The target is a CARDB domain-containing protein.

Target sequence: MPRTNIATTQATRSGTVLPAATAGDVTNGNSTANDGRVVLIVRNTGASSRTITFQTNVSVDGLTAPVRSETIPAGETQVFGPFSPNDYGTVLAYNVDNAELTVQALRV

Starting binder sequence: SDELERKIKKVRKLMAMLDGNYMSVAAHYRDVMESGGSSDEDIESAAKLLREQEEIWIKKKAELRSKLRELLAQQ

Predicted starting complex, target first:
């Protein structure tokens, strides 16, 4: 099953209405197009610490990088990025461990 | 050579990423254990994740150290 895509909203000097937050897809994971100018706003709406895990795209001679996991304590909103396409690919692939993590994607 | 130097830098980068990911998973486990809002299922899941990631961390670290030694011998 393909990852659920979350589209970016372009930031502008005139201002941009913040996109609606999307609950992370625990079953299929999520993806966002990544040109190196993307940030994710991730909010933990729950009462327990939750994780978001980013796939990486770094290798040397068959040895691959690990995923990048980040912890978001209960009630916090954190902003992640930018994500170098060299390190994360041109499609940012990520997984939340709980749908209580909501995501908004901006292009800056 | 420039190619050899690029590979050495990339191996060191992978080692740092590996350490960082393990540290993040360990921090998550501590947060879950110290939180008043964590269920038994959340605790068990975090513990399982930490054990699995520690095994991966140890194994991949050894592979990367071996690769780094090989590359440095070629300088």
């Amino acid at each position: 099953m393909p990852r659920t895509n979350i589209a970016t909203t372009q930031a502008t000097r005139s201002g941009t209405v913040l996109p609606a937050a999307t609950a992370g897809d625990v079953t299929n994971g999520n993806s966002t197009a990544n040109d190196g100018r993307v940030v994710l706003i991730v909010r933990n709406t729950g009462a327990s610490s939750r994780t978001i895990t980013f796939q990486t795209n770094v290798s040397v001679d068959g040895l691959t990088a690990p995923v990048r996991s980040e912890t978001i304590p209960a009630g916090e909103t954190q902003v992640f990025g930018p994500f170098s396409p060299n390190d994360y690919g041109t499609v940012l692939a990520y997984n939340v461990d709980n749908a209580e993590l909501t995501v908004q994607a901006l292009r800056v | 050579s420039d190619e050899l130097e690029r590979k050495i830098k990339k191996v060191r980068k992978l080692m740092a990423m590996l350490d960082g990911n393990y540290m993040s998973v360990a921090a998550h486990y501590r947060d879950v254990m110290e939180s008043g809002g964590s269920s038994d299922e959340d605790i068990e899941s975090a513990a399982k994740l930490l054990r699995e990631q520690e095994e991966i961390w140890i194994k991949k670290k050894a592979e990367l150290r071996s690769k780094l030694r090989e590359l440095l011998a070629q300088q």

All complexes were modeled and all binding outcomes predicted from them; nothing was measured.

## Mutant 1: position 60

The substitution p.Lys60Glu was evaluated for its effect on binding, and the prediction was unfavorable. Lys60, on binder helix 2, had hydrogen-bonded to the backbone and side chain of target Thr64, whereas glutamate only grazed target Pro66. Binder His28 also lost contacts with target Ser49, Arg50 and Thr51. Glutamate probably could not replace lysine as a hydrogen-bond donor. The starting design remained the baseline.

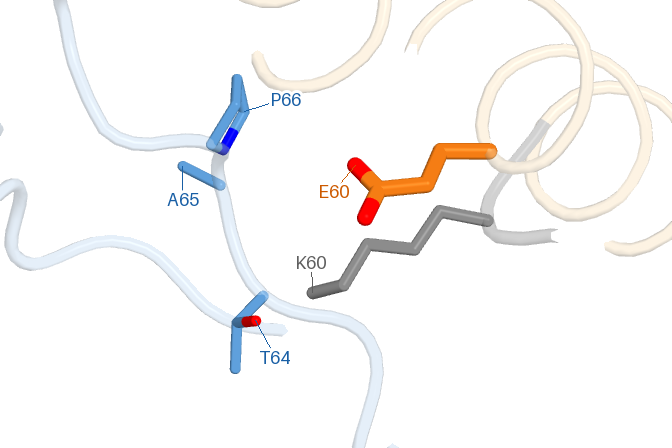
Binder p.Lys60Glu beside target Thr64, Ala65 and Pro66, with the old side chain gray, the new one orange and target residues blue. The close-ups each come from a single predicted structure, whose polar contacts are dashed; the text goes by what most predictions agree on, which may be fewer bonds.

## Mutant 2: position 10

With p.Lys10Tyr, predicted engagement with the target faded sharply. Lys10, on binder helix 1, had rested against target Val58 and Val60 and hydrogen-bonded to the backbone of Ser59. The mutant could not be placed reliably and was dropped. A rigid aromatic ring may have been too bulky for a site that accommodated a flexible chain.

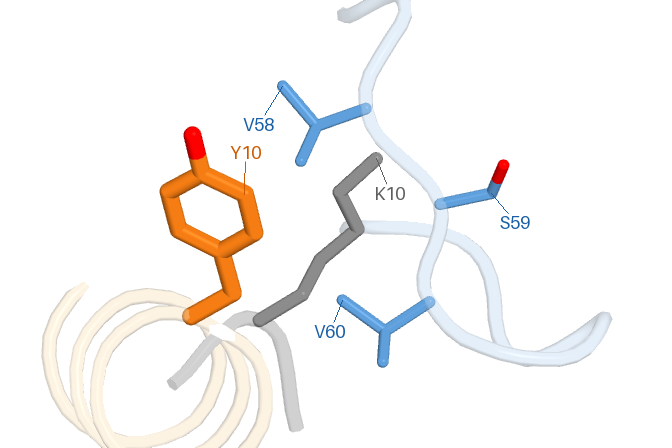
Binder p.Lys10Tyr with target Val58, Ser59 and Val60.

## Mutant 3: position 10

For p.Lys10Leu, the predicted effect on binding was favorable. Leucine kept lysine's contact with target Val60 but gave up those with Val58 and the Ser59 backbone. The contacts alone did not explain the gain, though a nonpolar side chain may have been easier to bury beside valine than a charged one. Leu10 entered the baseline.

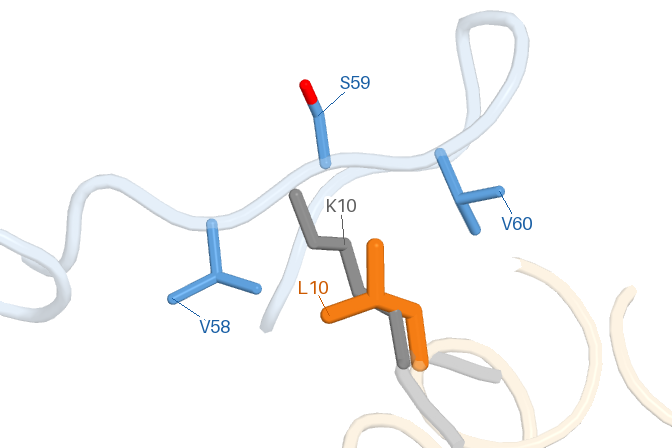
Binder p.Lys10Leu with target Val58, Ser59 and Val60.

## Mutant 4: positions 24 and 28

When p.Ser24Glu + p.His28Tyr was assessed, the binder was predicted to fall far short of the baseline. On helix 1, Ser24 had hydrogen-bonded to target Ser69 and Thr71, while His28 had bonded to target Ser49 and lain against Arg50, Thr51 and Thr71. No dependable arrangement emerged for the mutant. Larger side chains may have disrupted this polar patch, but neither substitution could be blamed alone. Both were discarded.

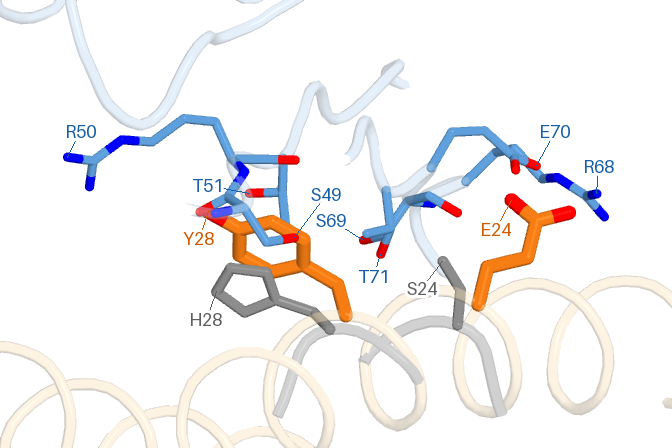
Binder p.Ser24Glu + p.His28Tyr laid onto the baseline pose, with target Ser49 to Thr51 and Arg68 to Thr71.

## Mutant 5: position 21

Evaluation of p.Asn21Ile gave a strongly unfavorable binding prediction. Asn21, on binder helix 1, had touched target Val67 and hydrogen-bonded to the backbone and side chain of Ser69. Isoleucine instead lay against target Pro66 and Arg68, and the binder shifted, separating its Met17 from target Pro66 and its Ser24 from target Ser69. The amide's hydrogen bonds had probably helped keep the helix aligned, and Asn21 stayed.

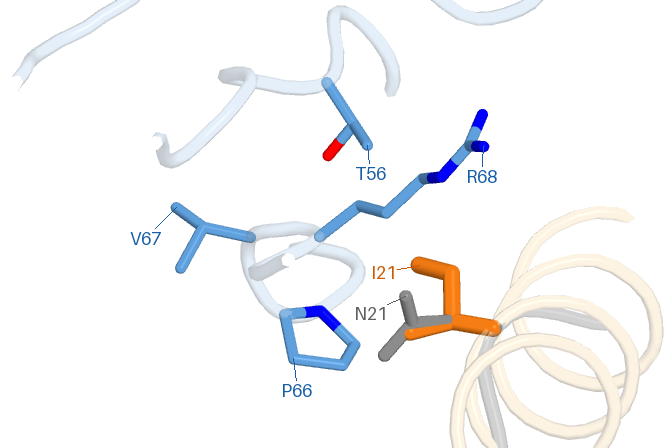
Binder p.Asn21Ile with target Thr56, Pro66, Val67 and Arg68, the old binder laid onto the new pose.

## Mutant 6: positions 14, 28 and 32

The p.Leu14Arg + p.His28Gln + p.Val32Ser mutant was expected to engage the target far more weakly. Along binder helix 1, Leu14 had nestled among target Val58, Leu63, Thr64 and Ala65, His28 had hydrogen-bonded to target Ser49, and Val32 had only brushed target Ser48 and Ser49. Modeling found no convincing complex, and the set was dropped. Placing a charge in the largely nonpolar site around position 14 was a plausible cause, although it was not isolated.

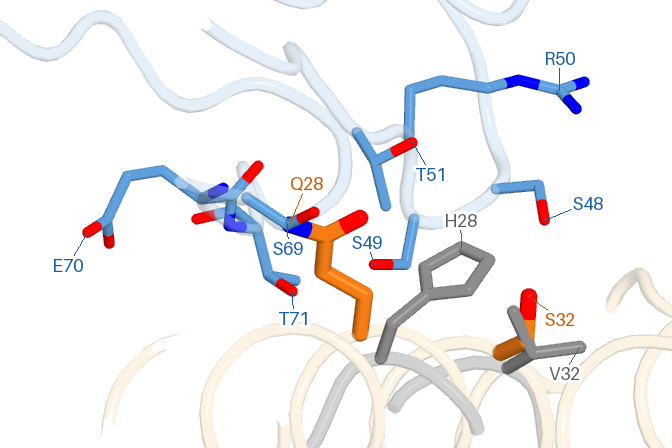
Binder p.His28Gln + p.Val32Ser laid onto the baseline pose, with target Ser48 to Thr51 and Ser69 to Thr71.

## Mutant 7: positions 31, 37 and 38

The computed effect of p.Asp31Glu + p.Gly37Ile + p.Ser38Val on binding was strongly unfavorable. Binder Asp31, on helix 1, and Gly37, in the loop, had only skimmed the target, while loop residue Ser38 had hydrogen-bonded to target Ser48. None of the replacements held a stable contact, and the binder moved, losing the contacts of its Met17 with target Pro66 and its Ser24 with target Ser69. Branched side chains may have strained the loop, but the individual effects were unresolved. The baseline stood.

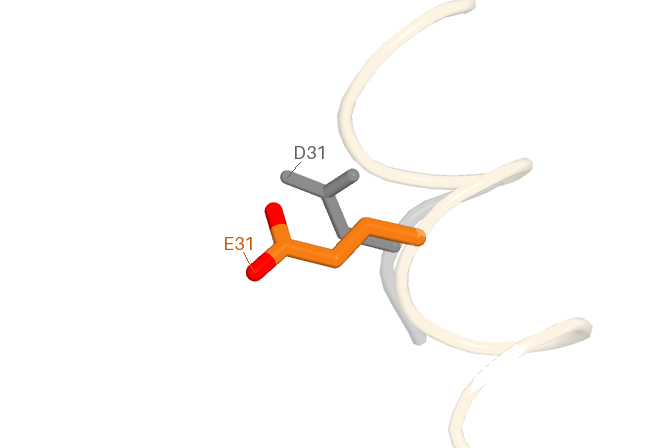
Binder p.Asp31Glu, with the old binder laid onto the new pose and no target residue near enough to draw.

## Mutant 8: position 10

On assessment of p.Leu10Phe, predicted binding fell far below the baseline. Binder Leu10 had sat against target Val60, whereas the phenylalanine mutant had no trustworthy placement. Together with the tyrosine result, this suggested that the site tolerated aromatic rings poorly and that hydrophobicity alone was insufficient. Leu10 was retained.

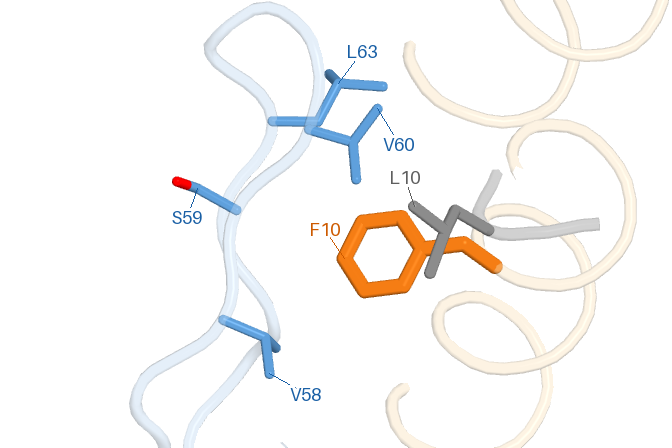
Binder p.Leu10Phe with target Val58, Ser59, Val60 and Leu63.

## Mutant 9: position 7

The substitution p.Lys7Arg was evaluated, and the binding prediction was favorable. Lys7, on binder helix 1, had lain against target Val60 and Asp61 and formed a salt bridge with the latter. Arginine preserved the Val60 contact and the bridge, and binder Ser24 gained a hydrogen bond to target Thr71. The broad guanidinium group may have paired better with the carboxylate. Arg7 joined the baseline.

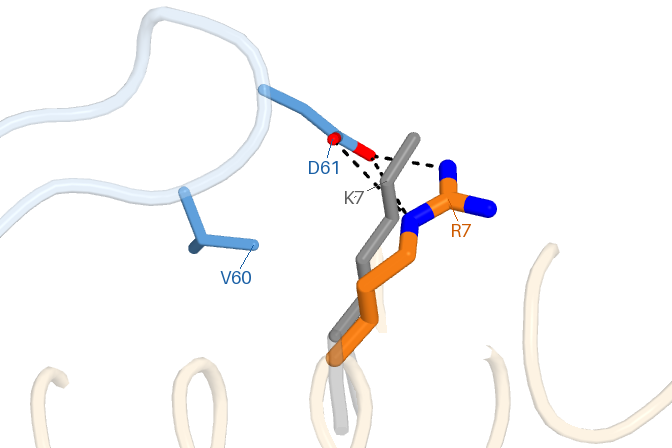
Binder p.Lys7Arg with target Val60 and Asp61.

## Mutant 10: position 13

With p.Lys13Asn, modeled engagement dropped steeply. Lys13, on binder helix 1, had formed a salt bridge with target Asp87, and the mutant could not be positioned with confidence. Asparagine, shorter and uncharged, presumably could not sustain that pairing. Lys13 was kept.

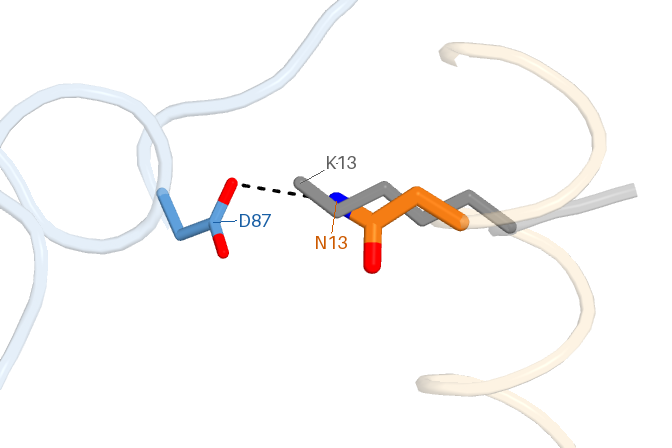
Binder p.Lys13Asn with target Asp87.

## Mutant 11: position 14

For p.Leu14Ser, the predicted effect on binding was strongly unfavorable. Binder Leu14 had filled the space among target Val58, Leu63, Thor64 and Ala65, and serine yielded no reliable complex. A small polar side chain probably left this hydrophobic patch uncovered. The baseline was unchanged.

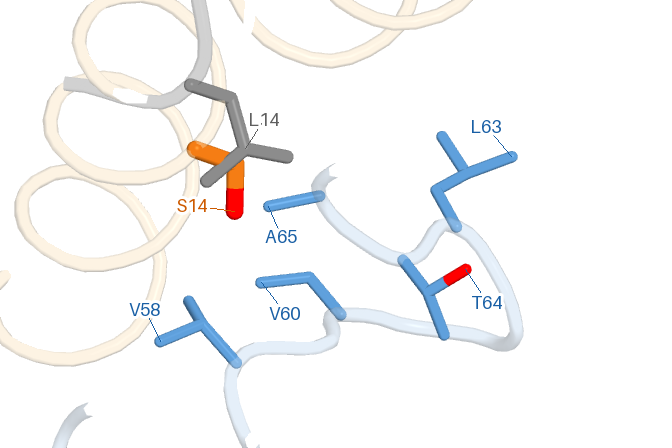
Binder p.Leu14Ser with target Val58, Val60, Leu63, Thr64 and Ala65.

## Mutant 12: position 7

When p.Arg7Tyr was assessed, the binder was predicted to underperform the baseline by a wide margin. Tyrosine still touched target Val60 and hydrogen-bonded to Asp61, but the salt bridge was gone, as was a hydrogen bond from binder Ser24 to target Thr71. A neutral donor appeared to be a poor replacement for the positive charge of lysine or arginine. Arg7 remained.

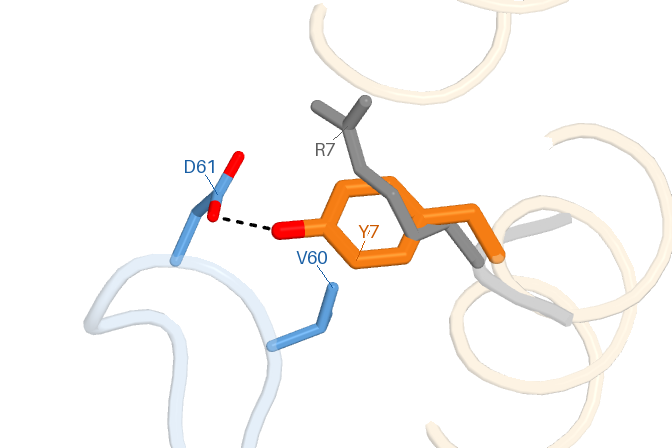
Binder p.Arg7Tyr with target Val60 and Asp61.

## Mutant 13: position 28

Evaluation of p.His28Lys gave an unfavorable binding prediction. Lysine left histidine's site at target Ser49, Arg50 and Thr51 to form a salt bridge with target Glu70 and hydrogen bonds to Gln78 and the Thr71 backbone. Some contacts appeared elsewhere, but binder Val11, Met17 and Asn21 parted from target Val60, Pro66 and Val67, respectively. The new polar interactions apparently did not repay the lost packing, and His28 was retained.

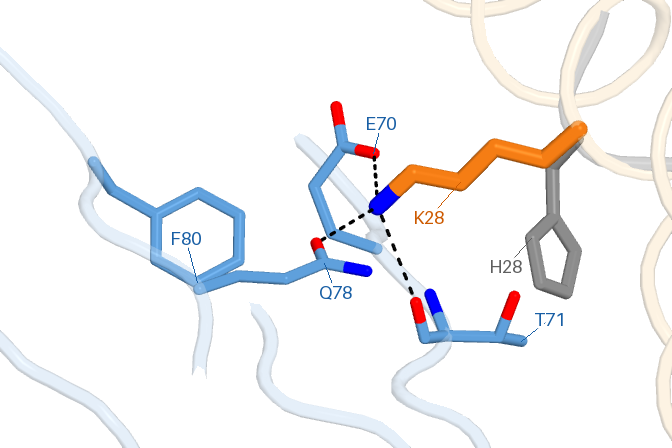
Binder p.His28Lys with target Glu70, Thr71, Gln78 and Phe80, the old binder laid onto the new pose.

## Mutant 14: positions 14 and 45

The p.Leu14Ile + p.Ser45Lys mutant was expected to engage the target more strongly. Isoleucine kept leucine's contacts with target Val58 and Ala65 and exchanged Leu63 and Thr64 for Ser59. Position 45, on binder helix 2, had no lasting contact before or after. Binder Val11 lost its contact with target Val60, and binder Ser24 its hydrogen bonds to target Thr71. Isoleucine's shape or lysine's charge may have helped, but the contacts did not settle the cause. Both substitutions entered the baseline.

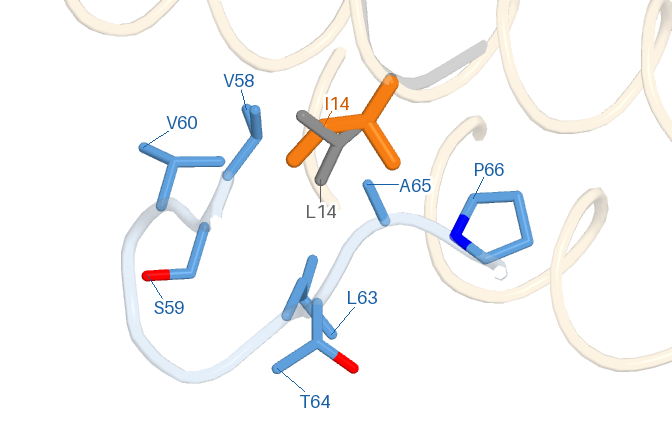
Binder p.Leu14Ile with target Val58 to Val60 and Leu63 to Pro66.

## Mutant 15: positions 21, 24 and 63

The computed effect of p.Asn21Gln + p.Ser24Arg + p.Glu63Lys on binding was favorable. Binder Gln21 preserved the amide hydrogen bonds to target Ser69 and extended its packing to Arg68 and Ser69. Binder Arg24 kept the bond to the target Ser69 backbone and added a salt bridge with Glu70, despite lying against the like-charged target Arg68. On helix 2, Lys63 settled against target Leu63, which glutamate had scarcely reached.

Elsewhere, binder Val11 regained target Val60 and binder Lys45 bonded to the backbone of target Asp97, while some contacts with target Ala47 and Ser49 were lost. The longer polar side chains may have improved the fit, but no substitution could be credited alone. All three were carried forward.

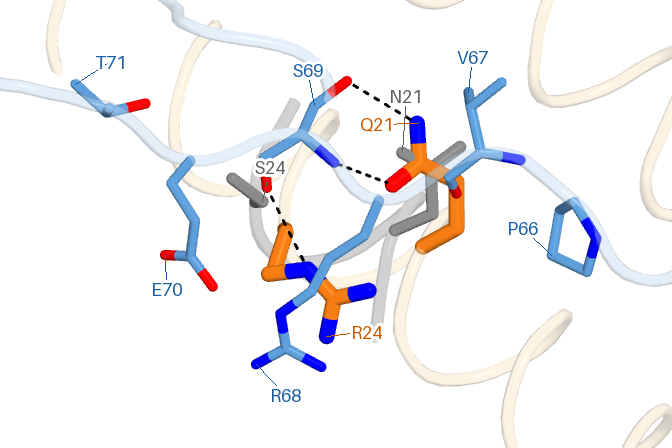
Binder p.Asn21Gln + p.Ser24Arg with target Pro66 through Thr71.

## Mutant 16: position 63

On assessment of p.Lys63Asn, the binder was predicted to perform much like the baseline. Asparagine only grazed target Leu63, where lysine had packed, and binder Ile14 lost a contact with target Thr64. These interactions therefore seemed to contribute little. The baseline kept Lys63.

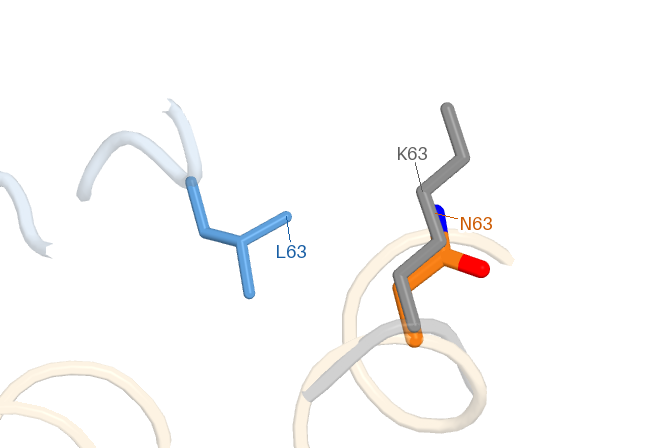
Binder p.Lys63Asn with target Leu63.

## Mutant 17: positions 7, 21 and 67

The combination p.Arg7His + p.Gln21Tyr + p.Lys67Tyr was evaluated, and the binding prediction was strongly unfavorable. Binder Arg7 and helix 2 residue Lys67 had each formed a salt bridge with target Asp61, while binder Gln21 had hydrogen-bonded to target Ser69. No credible placement was found for the mutant. Loss of the charges, loss of the amide or added bulk could each have contributed. None of the substitutions was kept.

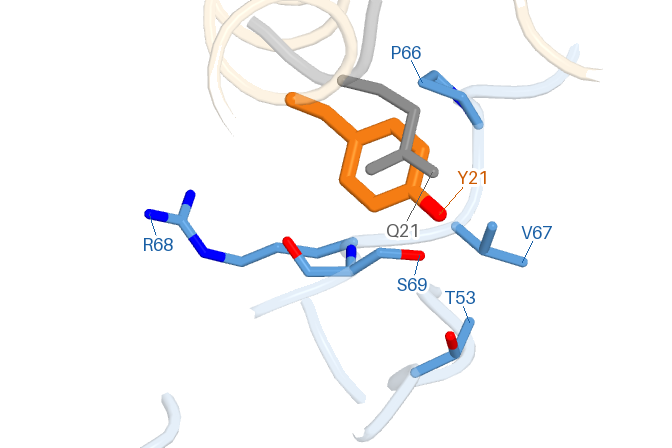
Binder p.Gln21Tyr laid onto the baseline pose, with target Thr53 and Pro66 through Ser69.

## Mutant 18: positions 10, 14 and 42

With p.Leu10Val + p.Ile14Met + p.Asp42Asn, predicted engagement weakened greatly. Valine hardly reached target Val60, although methionine added contacts with target Val60 and Leu63. On binder helix 2, Asn42 lost aspartate's salt bridge with target Arg50 and hydrogen bond to Ser48. Binder His28 also lost contacts with target Ser49, Thr51 and Thr71. These losses may have outweighed methionine's wider reach, but the effects were not separable. The baseline held.

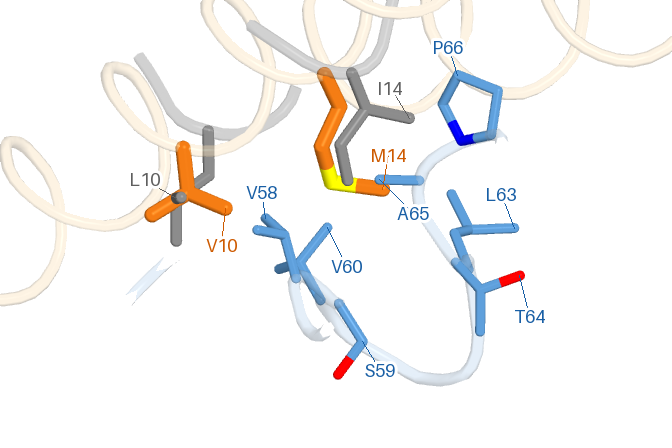
Binder p.Leu10Val + p.Ile14Met with target Val58 to Val60 and Leu63 to Pro66.

## Mutant 19: positions 13 and 14

For p.Lys13Arg + p.Ile14His, the predicted effect on binding was strongly unfavorable. Binder Lys13 had paired with target Asp87, and binder Ile14 had fitted against target Val58, Ser59, Thr64 and Ala65. The mutant gave no dependable complex and was set aside. Since arginine preserved the charge, the polar histidine ring was the likelier cause, though neither substitution was tested alone.

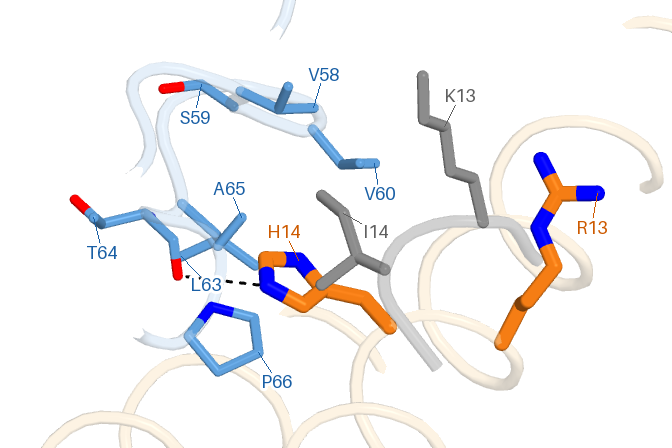
Binder p.Lys13Arg + p.Ile14His with target Val58 to Val60 and Leu63 to Pro66.

## The resulting design and the target's preferences

The best design carried p.Lys7Arg + p.Lys10Leu + p.Leu14Ile + p.Asn21Gln + p.Ser24Arg + p.Ser45Lys + p.Glu63Lys. It was predicted to bind far better than the starting design, with a confidently modeled interface.

Final binder sequence: SDELERRIKLVRKIMAMLDGQYMRVAAHYRDVMESGGSSDEDIEKAAKLLREQEEIWIKKKAKLRSKLRELLAQQ

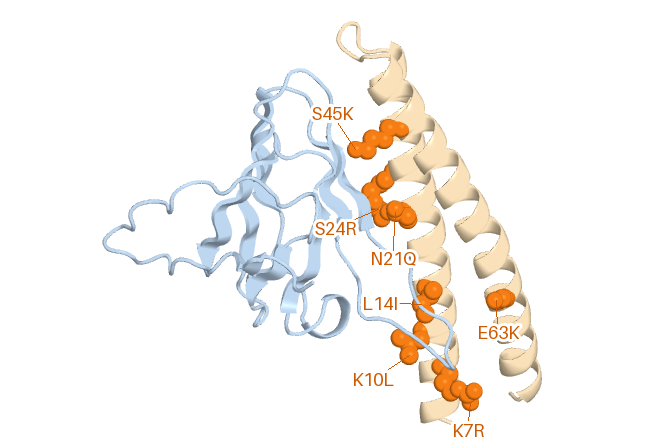
The whole final complex, with the target pale blue, the binder pale orange and side chains that differ from the start as orange spheres.

The predictions favored an aliphatic face on binder helix 1 against the target stretch from Val58 to Pro66, with leucine at position 10 and isoleucine or leucine at 14. Binder Val11, Met17, Leu18 and helix 2 residue Leu64 completed that surface but were never varied. Around it, the models preferred positive side chains: arginine at 7 for target Asp61, lysine at 13 for target Asp87 and lysine at 60 for target Thr64.

Farther along helix 1, the predictions favored an amide at 21 for target Ser69 and histidine at 28 near target Ser49, Thr51 and Thr71. Binder Arg24, Asp42 and Lys67 paired with target Glu70, Arg50 and Asp61, respectively, although these positions were changed only in combinations. Binder position 63 accepted lysine and asparagine about equally.

On the binder, the predictions argued against aromatic rings at 10, a small polar residue at 14, isoleucine at 21, lysine at 28 and removal of the positive charge at 7, 13 or 60. With less certainty, they also disfavored arginine or histidine at 14 and branched residues in the loop.